# Side-chain changes in a nanobody against a Bordetella HxlR-type protein

The target is an HTH hxlR-type domain-containing protein from Bordetella genomosp. 10, possibly just one domain of it. The site combines helical surface, including a hydrophobic patch beside an arginine, with an adjoining loop.

Target sequence: MRKIQQNVSREPVALLCDSEEAKVVREFMAKVGDKWTIMVVVLLGRRPTHRARFSELQKLVTGISQRMLSTTLRALERDGFVLREVFPEVPPRVEYELTARGLSLLEPLHNLVAWIGDNWESIKKSRELFDQRPRGVGSDR

The binder is a 113-residue nanobody, with this starting sequence: QVQLVESGGGLVQPGRSLRLSCAASGYTIIFSDMAWYRQAPGKQRELVASITWNGKTNYADSVKGRFTISRDNGKNTVYLQMNSLKPEDTAVYYCNVQDDDYWGQGTQVTVSS

Here is the predicted structure of the unmutated complex.
């Protein structure tokens, strides 16, 4: 039985006729742009078996508060990027592990971070030039 | 468990080539700096080559121009292409995750006529 194959367009959300897809892309872009989300995913991915206790993550993610880490992990769990597992010990041990979906984020994040590293000097220079620009035009100001 | 498994070593004649592989399991190398070290009998372990998470390489002077380190993040594997092998290259070669100090068990390379 022969299937009809279609070439997929490289013009993603601009060509998609479904506004739900555009909303999903925007929501995901906002999540990836959050610095705590990127750091948690990357650092968890570098752990043995891609899992860690809450307290281990807090030490690894320098500067994150307990509240911010909890919020970040809950958002990742909600979207299926991490699994939360409670072990019945005294006191209970809670661990977080990247799912297969969470692991699949590591490559796109690597490419983005590598690109930023390659371009950050140029970006800094652009910011300096912009910040030194005069505001408005005035011959006597 | 984190495992780094080196392979591709063996006995070869001077001037020949070998390609070493280091496959990681229980650890994802994509954001890690990786390295090859070697240790000859009676000598200290020495850095041979390193490659950063974003692909920048560095080589010991004794191997520069002959050896090439590379990585394939999709296969979770690091390679060492060793060309123009010399008897002085005889050693056990170890794969290493530099940031987290994980090591493989090593693979023997012997260059002898």
């Amino acid at each position: 039985m022969r299937k009809i194959q279609q070439n997929v367009s490289r013009e993603p959300v601009a060509l998609l006729c479904d506004s739900e897809e555009a909303k999903v892309v925007r929501e995901f872009m906002a999540k990836v742009g959050d610095k705590w989300t990127i750091m948690v995913v990357v650092l968890l991915g570098r752990r043995p078996t891609h899992r860690a206790r809450f307290s281990e993550l807090q030490k690894l993610v320098t500067g994150i508060s307990q509240r911010m880490l909890s919020t970040t992990l809950r958002a990742l769990e909600r979207d299926g990027f991490v699994l939360r597992e409670v072990f019945p010990e005294v006191p209970p041990r809670v661990e977080y592990e990247l799912t297969a979906r969470g692991l699949s984020l590591l490559e796109p994040l690597h490419n983005l971070v590598a690109w930023i590293g390659d371009n950050w000097e140029s970006i800094k220079k652009s910011r300096e030039l912009f910040d030194q620009r005069p505001r408005g035009v005035g011959s006597d100001r | 468990q984190v495992q780094l498994v080196e392979s591709g070593g063996g006995l070869v004649q001077p001037g020949r080539s070998l390609r070493l592989s280091c496959a990681a399991s229980g650890y994802t190398i994509i954001f890690s700096d990786m390295a090859w070290y070697r240790q000859a009998p009676g000598k200290q372990r020495e850095l041979v080559a390193s490659i950063t998470w974003n692909g920048k390489t560095n080589y010991a002077d004794s191997v520069k121009g002959r050896f090439t380190i590379s990585r394939d993040n999709g296969k979770n594997t690091v390679y060492l292409q060793m060309n123009s092998l010399k008897p002085e290259d005889t050693a056990v070669y170890y794969c290493n995750v530099q940031d987290d100090d994980y090591w493989g068990q090593g693979t023997q390379v012997t260059v002898s006529s």

Numbering runs sequentially along each chain and follows no antibody scheme. Every structure and binding effect described here is computed, and none has been measured.

At the start, the nanobody's CDR1 lies across target V42, R46 and the helix bearing L106, L109 and H110. Its CDR2 residue W53 continues along that helix, while CDR3 meets target R46 and P48. Each candidate carries substitutions in the nanobody and is compared with the parent, the best design so far.

## 1. T28N and T52K

In CDR1, T28 hydrogen-bonds to target H50 and packs against L106, whereas T52 in CDR2 has no steady partner. Predicted affinity is lower with T28N and T52K. No reliable pose emerges, so there are no new contacts to inspect and neither substitution can be singled out.

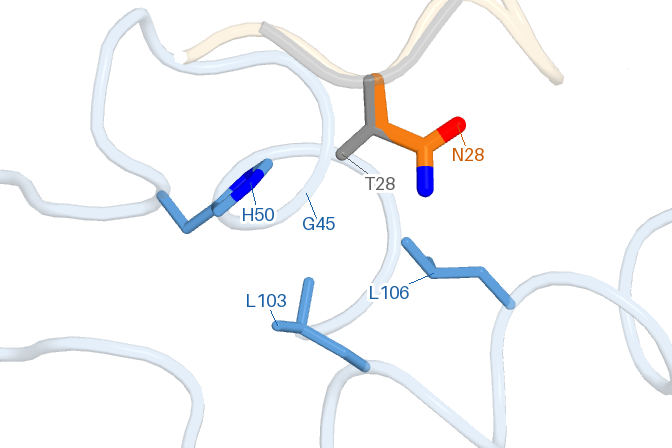
T28N near target H50, L103 and L106, with the old side chain in gray, the new one in orange and target residues in blue. Each close-up shows one of several predicted models, with close polar atoms joined by dashes; the description keeps to bonds found in a majority of the models.

## 2. S32E

S32, in CDR1, only grazes target R46. Substituting glutamate is expected to reduce affinity. The complex has no dependable pose, which leaves the cause open, but placing an acid near an arginine evidently does not guarantee a useful salt bridge.

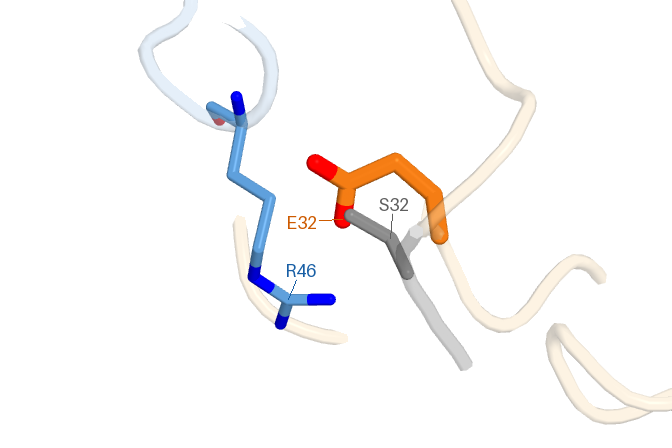
S32E beside target R46.

## 3. Y27G and N54R

Y27 in CDR1 rests against target R46, and N54 in CDR2 makes no lasting contact. Together, Y27G and N54R are expected to enhance affinity, and both enter the parent.

R54 forms a salt bridge with target D118, and packs on G117 while hydrogen-bonding to its backbone. G27 merely brushes target H50. The surrounding contacts shift too: binder S32 now bonds to the target's R46 backbone, while T28 loses a bond to H50. The new charge pair, a freer CDR1, or both could be responsible.

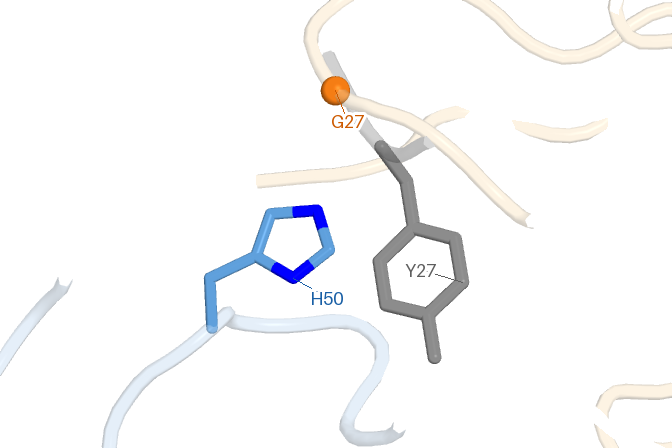
Y27G near target H50, with the old binder superimposed on the new pose.

## 4. S32W

S32 now hydrogen-bonds to the backbone of target R46. Tryptophan here is predicted to stabilize the complex, and it is kept.

W32 bonds to the backbone of target G45, R46 and R47 and packs against R46, P48 and H50, although the nanobody's N-terminus loses its contacts with the loop. The indole probably suits this spot because it offers a broad face and a hydrogen-bond donor, whereas serine is small and glutamate's side chain cannot donate to carbonyls.

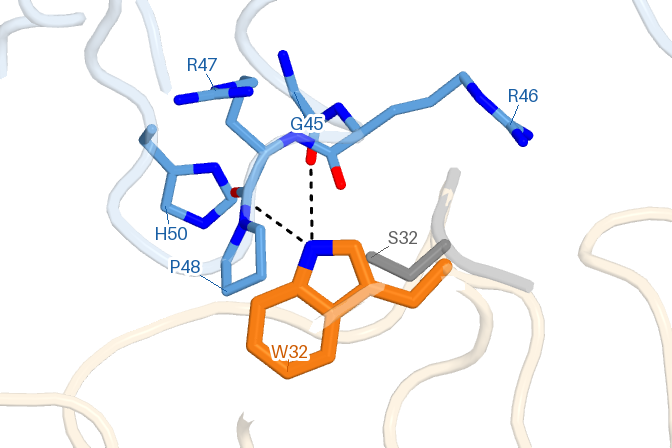
S32W among target G45, R46, R47, P48 and H50.

## 5. T28H and R54H

T28 packs on target H50 and holds it through a backbone hydrogen bond, while R54 engages target G117 and D118. With histidine at both positions, predicted affinity is about the same, and the parent stays.

H28 keeps the backbone bond and packs on target L103, but H54 has no stable contact. Either the D118 salt bridge contributes little, or a gain at 28 offsets its loss.

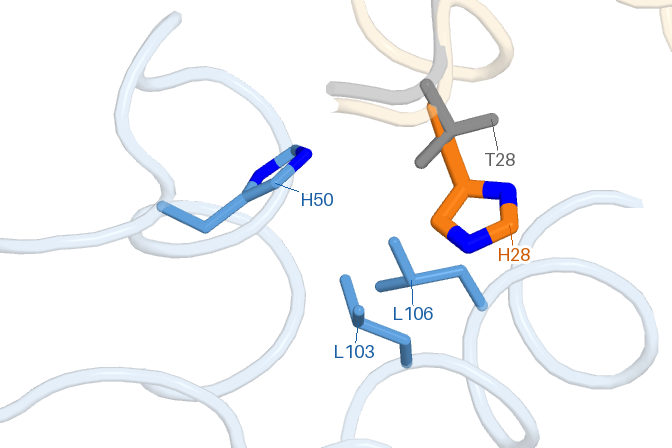
T28H near target H50, L103 and L106.

## 6. T28V and F31D

This candidate pairs T28V, beside target H50, with F31D. The CDR1 residue F31 packs against target V42, R46, L106, L109 and H110. The predicted effect is negative.

V28 retains the backbone bond and reaches target L103 and L106. D31 still contacts target R46 and hydrogen-bonds to H110, but leaves V42, L106 and L109. Trading a ring for a charge in this greasy patch is the likelier cost, though it is not isolated.

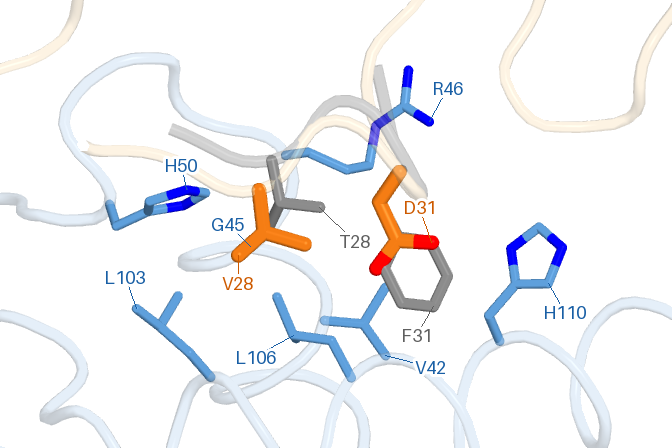
F31D and T28V with target V42, R46, H50, L103, L106 and H110.

## 7. G27P and D33S

G27 lightly touches target P48 and H50, and D33 in CDR1 forms a salt bridge with target R46. The combination of G27P and D33S is predicted to destabilize the complex.

P27 packs on target H50, while binder W32 stops doing so, and S33 finds no regular partner. Proline may constrain the loop unhelpfully, and the missing charge pair may also matter.

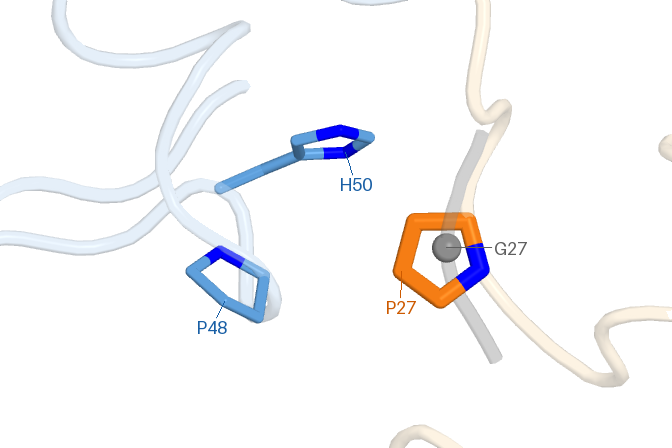
G27P beside target P48 and H50.

## 8. F31M and D33N

F31M replaces the ring in the target's hydrophobic patch, and D33N neutralizes the partner of target R46. Predicted affinity is lower.

M31 reaches all the target residues that F31 packed against, plus G45, but lacks the backbone hydrogen bond to R46. N33 hardly touches that arginine. A flexible chain may fill the patch less well than a ring, although the lost salt bridge confounds the comparison.

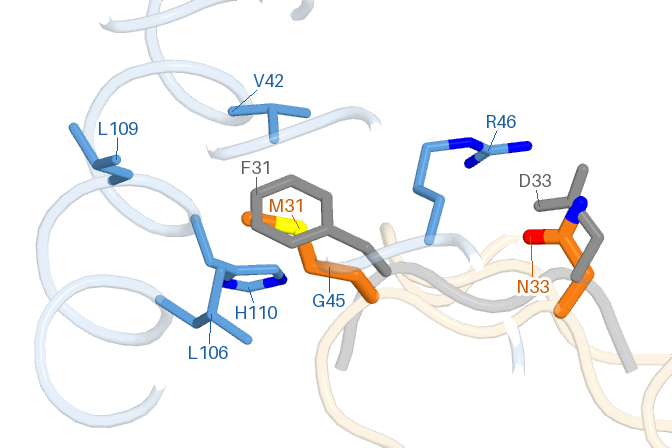
F31M and D33N with target V42, G45, R46, L106, L109 and H110.

## 9. I30W

I30, in CDR1, lies against target L106, E107 and H110. For I30W the predicted effect is positive, and this candidate becomes the parent.

W30 has the same partners, so the larger ring presumably covers this stretch of helix more fully. Binder T28 also gains packing on target L103, while R54 gives up its hydrogen bond to the target's G117 backbone.

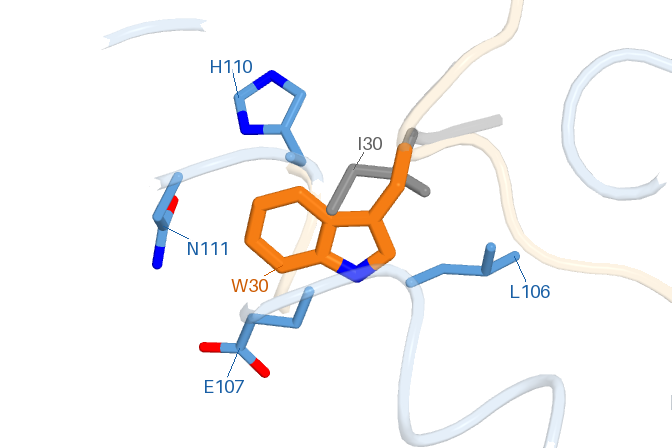
I30W against target L106, E107, H110 and N111.

## 10. G26K and Y102R

G26 in CDR1 has no consistent target contact, while Y102 in CDR3 packs on target P48 and T49. G26K with Y102R is expected to reduce affinity sharply.

K26 finds no partner, R102 only skims target P48, and binder T28 leaves target L103. These modest changes hardly explain so large an effect. One possibility is that CDR1 needs glycine's backbone freedom at 26.

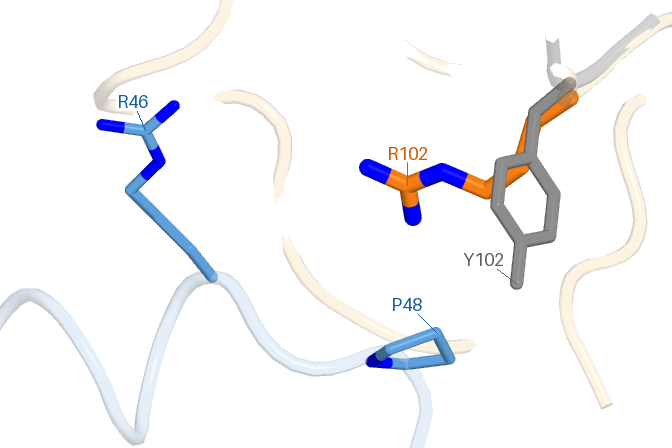
Y102R near target R46 and P48, with the old binder superimposed on the new pose.

## 11. T28Y

T28 makes its backbone bond to target H50 and packs on L103. Tyrosine leaves predicted affinity essentially unchanged and is not adopted.

Y28 preserves both contacts and adds target L106. The backbone bond does not need any particular side chain, and extra bulk toward the leucines seems to earn little.

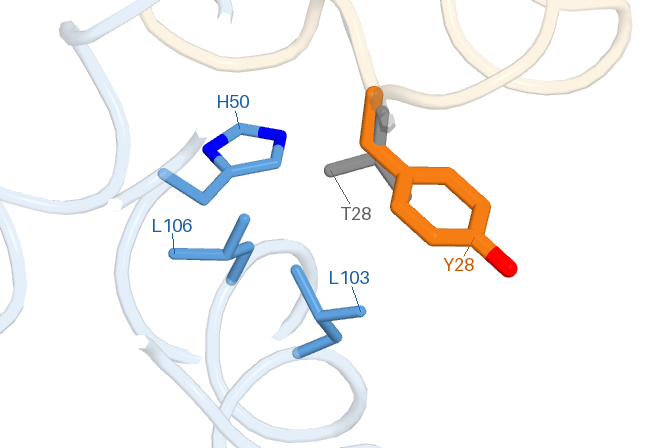
T28Y near target H50, L103 and L106.

## 12. W32N and D100S

W32 bonds to the backbone of target G45 and R47 and packs on R46, P48 and H50. D100, in CDR3, also rests on target P48. The candidate with W32N and D100S has lower predicted affinity.

N32 manages only a bond to the target's R46 backbone, and S100 scarcely reaches P48. Both lose packing, and the result fits the idea that a donor at 32 cannot replace the indole's surface.

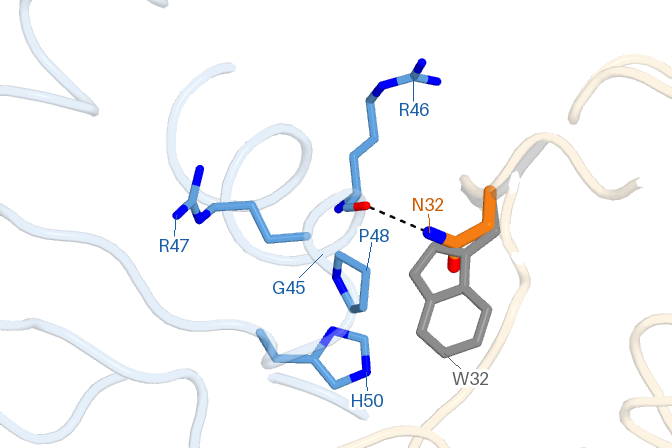
W32N among target G45, R46, R47, P48 and H50.

## 13. G27Y and W32V

G27Y restores the original tyrosine where glycine just brushes target H50, and W32V replaces the indole lying along target G45 to H50. The pair is predicted to destabilize the complex.

Y27 bonds to the target's R46 backbone and packs on R47 and P48, while V32 touches only R46. Binder D33 loses its salt bridge. Tyrosine appears to take over part of the tryptophan's territory without compensating for it.

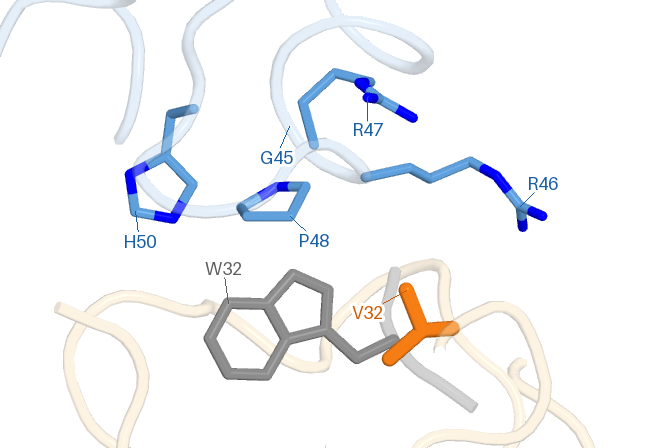
W32V among target G45, R46, R47, P48 and H50.

## 14. T28R and D33K

T28 contacts target H50 and L103, and D33 pairs with target R46. Making both basic, with T28R and D33K, is expected to enhance affinity. Both are carried forward.

R28 keeps threonine's contacts, and K33 has no steady partner. Binder F31 loses its backbone bond to target R46, but Q98 in CDR3 now bonds to that residue's backbone and packs on P48. The contacts offer no clear explanation, though they show that the salt bridge is dispensable in this setting.

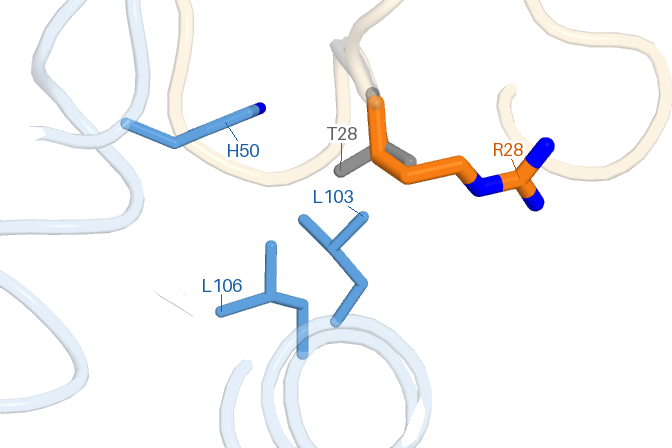
T28R near target H50, L103 and L106.

## 15. K33D and Y102R

K33 sits without a firm target contact, and Y102 packs on target P48. With K33D and Y102R, predicted affinity is higher, giving a new parent.

D33 regains the salt bridge to target R46, and R102 only grazes P48 and T49. Binder F31 recovers its backbone bond, V2 meets target T49 and R54 meets target A114, while Q98 withdraws. The restored charge pair is a plausible contributor. Since Y102R is tolerated here, suspicion in candidate 10 shifts toward G26K, although the parents differ.

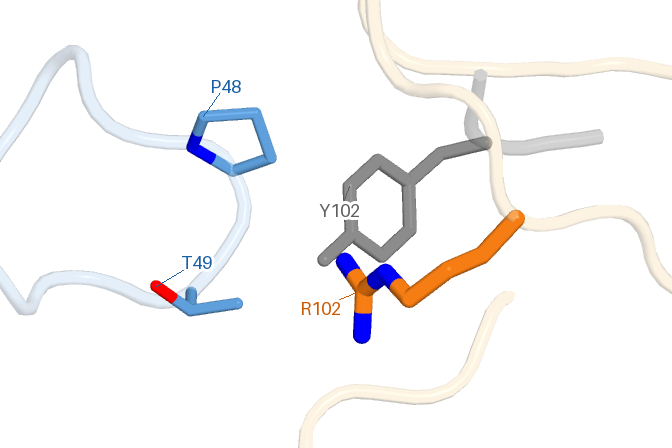
Y102R beside target P48 and T49.

## 16. G27L and F31M

G27 makes glancing contact with target H50 and L103, and F31 occupies the hydrophobic patch beside target R46. For G27L with F31M, the predicted effect is strongly negative.

No credible pose is found. Leucine might crowd the loop and methionine might seat it less firmly, but their effects cannot be separated.

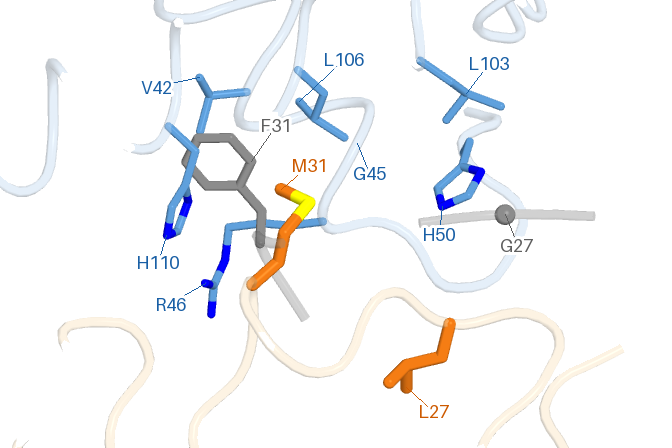
F31M and G27L with target V42, R46, H50, L103, L106 and H110.

## 17. F31A

F31A alone removes the ring that packs on target V42, R46, L106, L109 and H110. Predicted affinity is much lower.

Again the pose is unresolved. With only one substitution involved, this is the clearest evidence that F31 anchors the interface, probably by filling a hydrophobic space that a methyl group cannot.

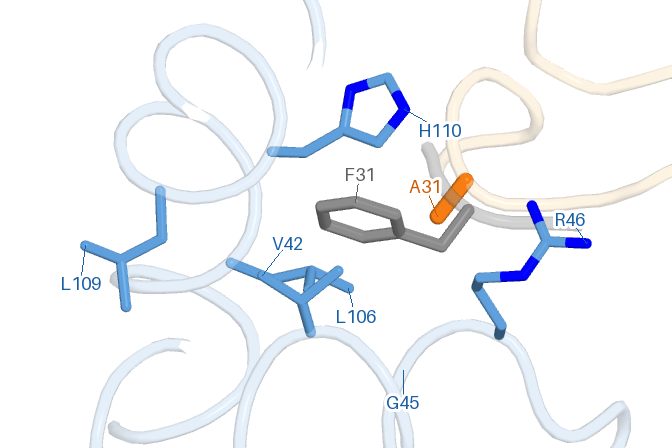
F31A with target V42, G45, R46, L106, L109 and H110.

## The resulting design and the target's preferences

Candidate 15 is the best overall, carrying Y27G, T28R, I30W, S32W, N54R and Y102R. Its interface is modelled with confidence, and its predicted affinity is far higher than that of the starting nanobody.

Final sequence: QVQLVESGGGLVQPGRSLRLSCAASGGRIWFWDMAWYRQAPGKQRELVASITWRGKTNYADSVKGRFTISRDNGKNTVYLQMNSLKPEDTAVYYCNVQDDDRWGQGTQVTVSS

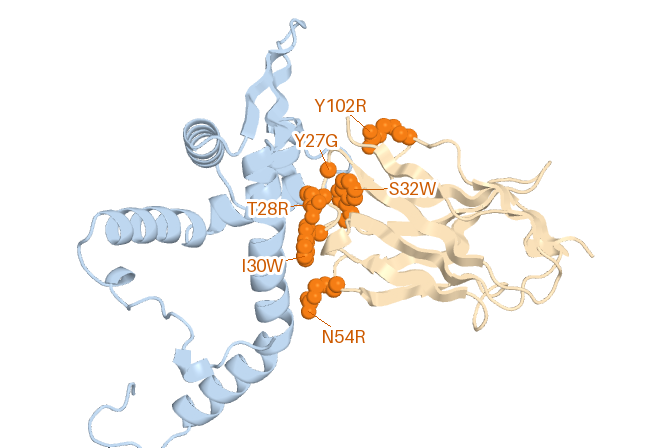
The final complex, with the target in pale blue, the binder in pale orange and side chains that differ from the start as orange spheres.

The predictions favor an aromatic run in CDR1, with each residue supported by a single substitution. W30 covers target L106, E107 and H110. F31 fills the patch around target V42, L106 and L109. W32 combines packing with hydrogen bonds to the backbone of the target's G45 to R47 turn.

Around this core, binder W53 packs on target H110 and V113, though it is never varied. The best design also pairs D33 with target R46 and R54 with target D118, but neither salt bridge appears essential. Position 28 holds target H50 through its backbone and accepts several side chains, and the individual value of R28 and R102 remains uncertain.

The predictions also favor keeping glycine at binder positions 26 and 27, on evidence from paired substitutions only. Above all, they argue against shrinking the rings at 31 and 32 or replacing them with acidic or small polar side chains.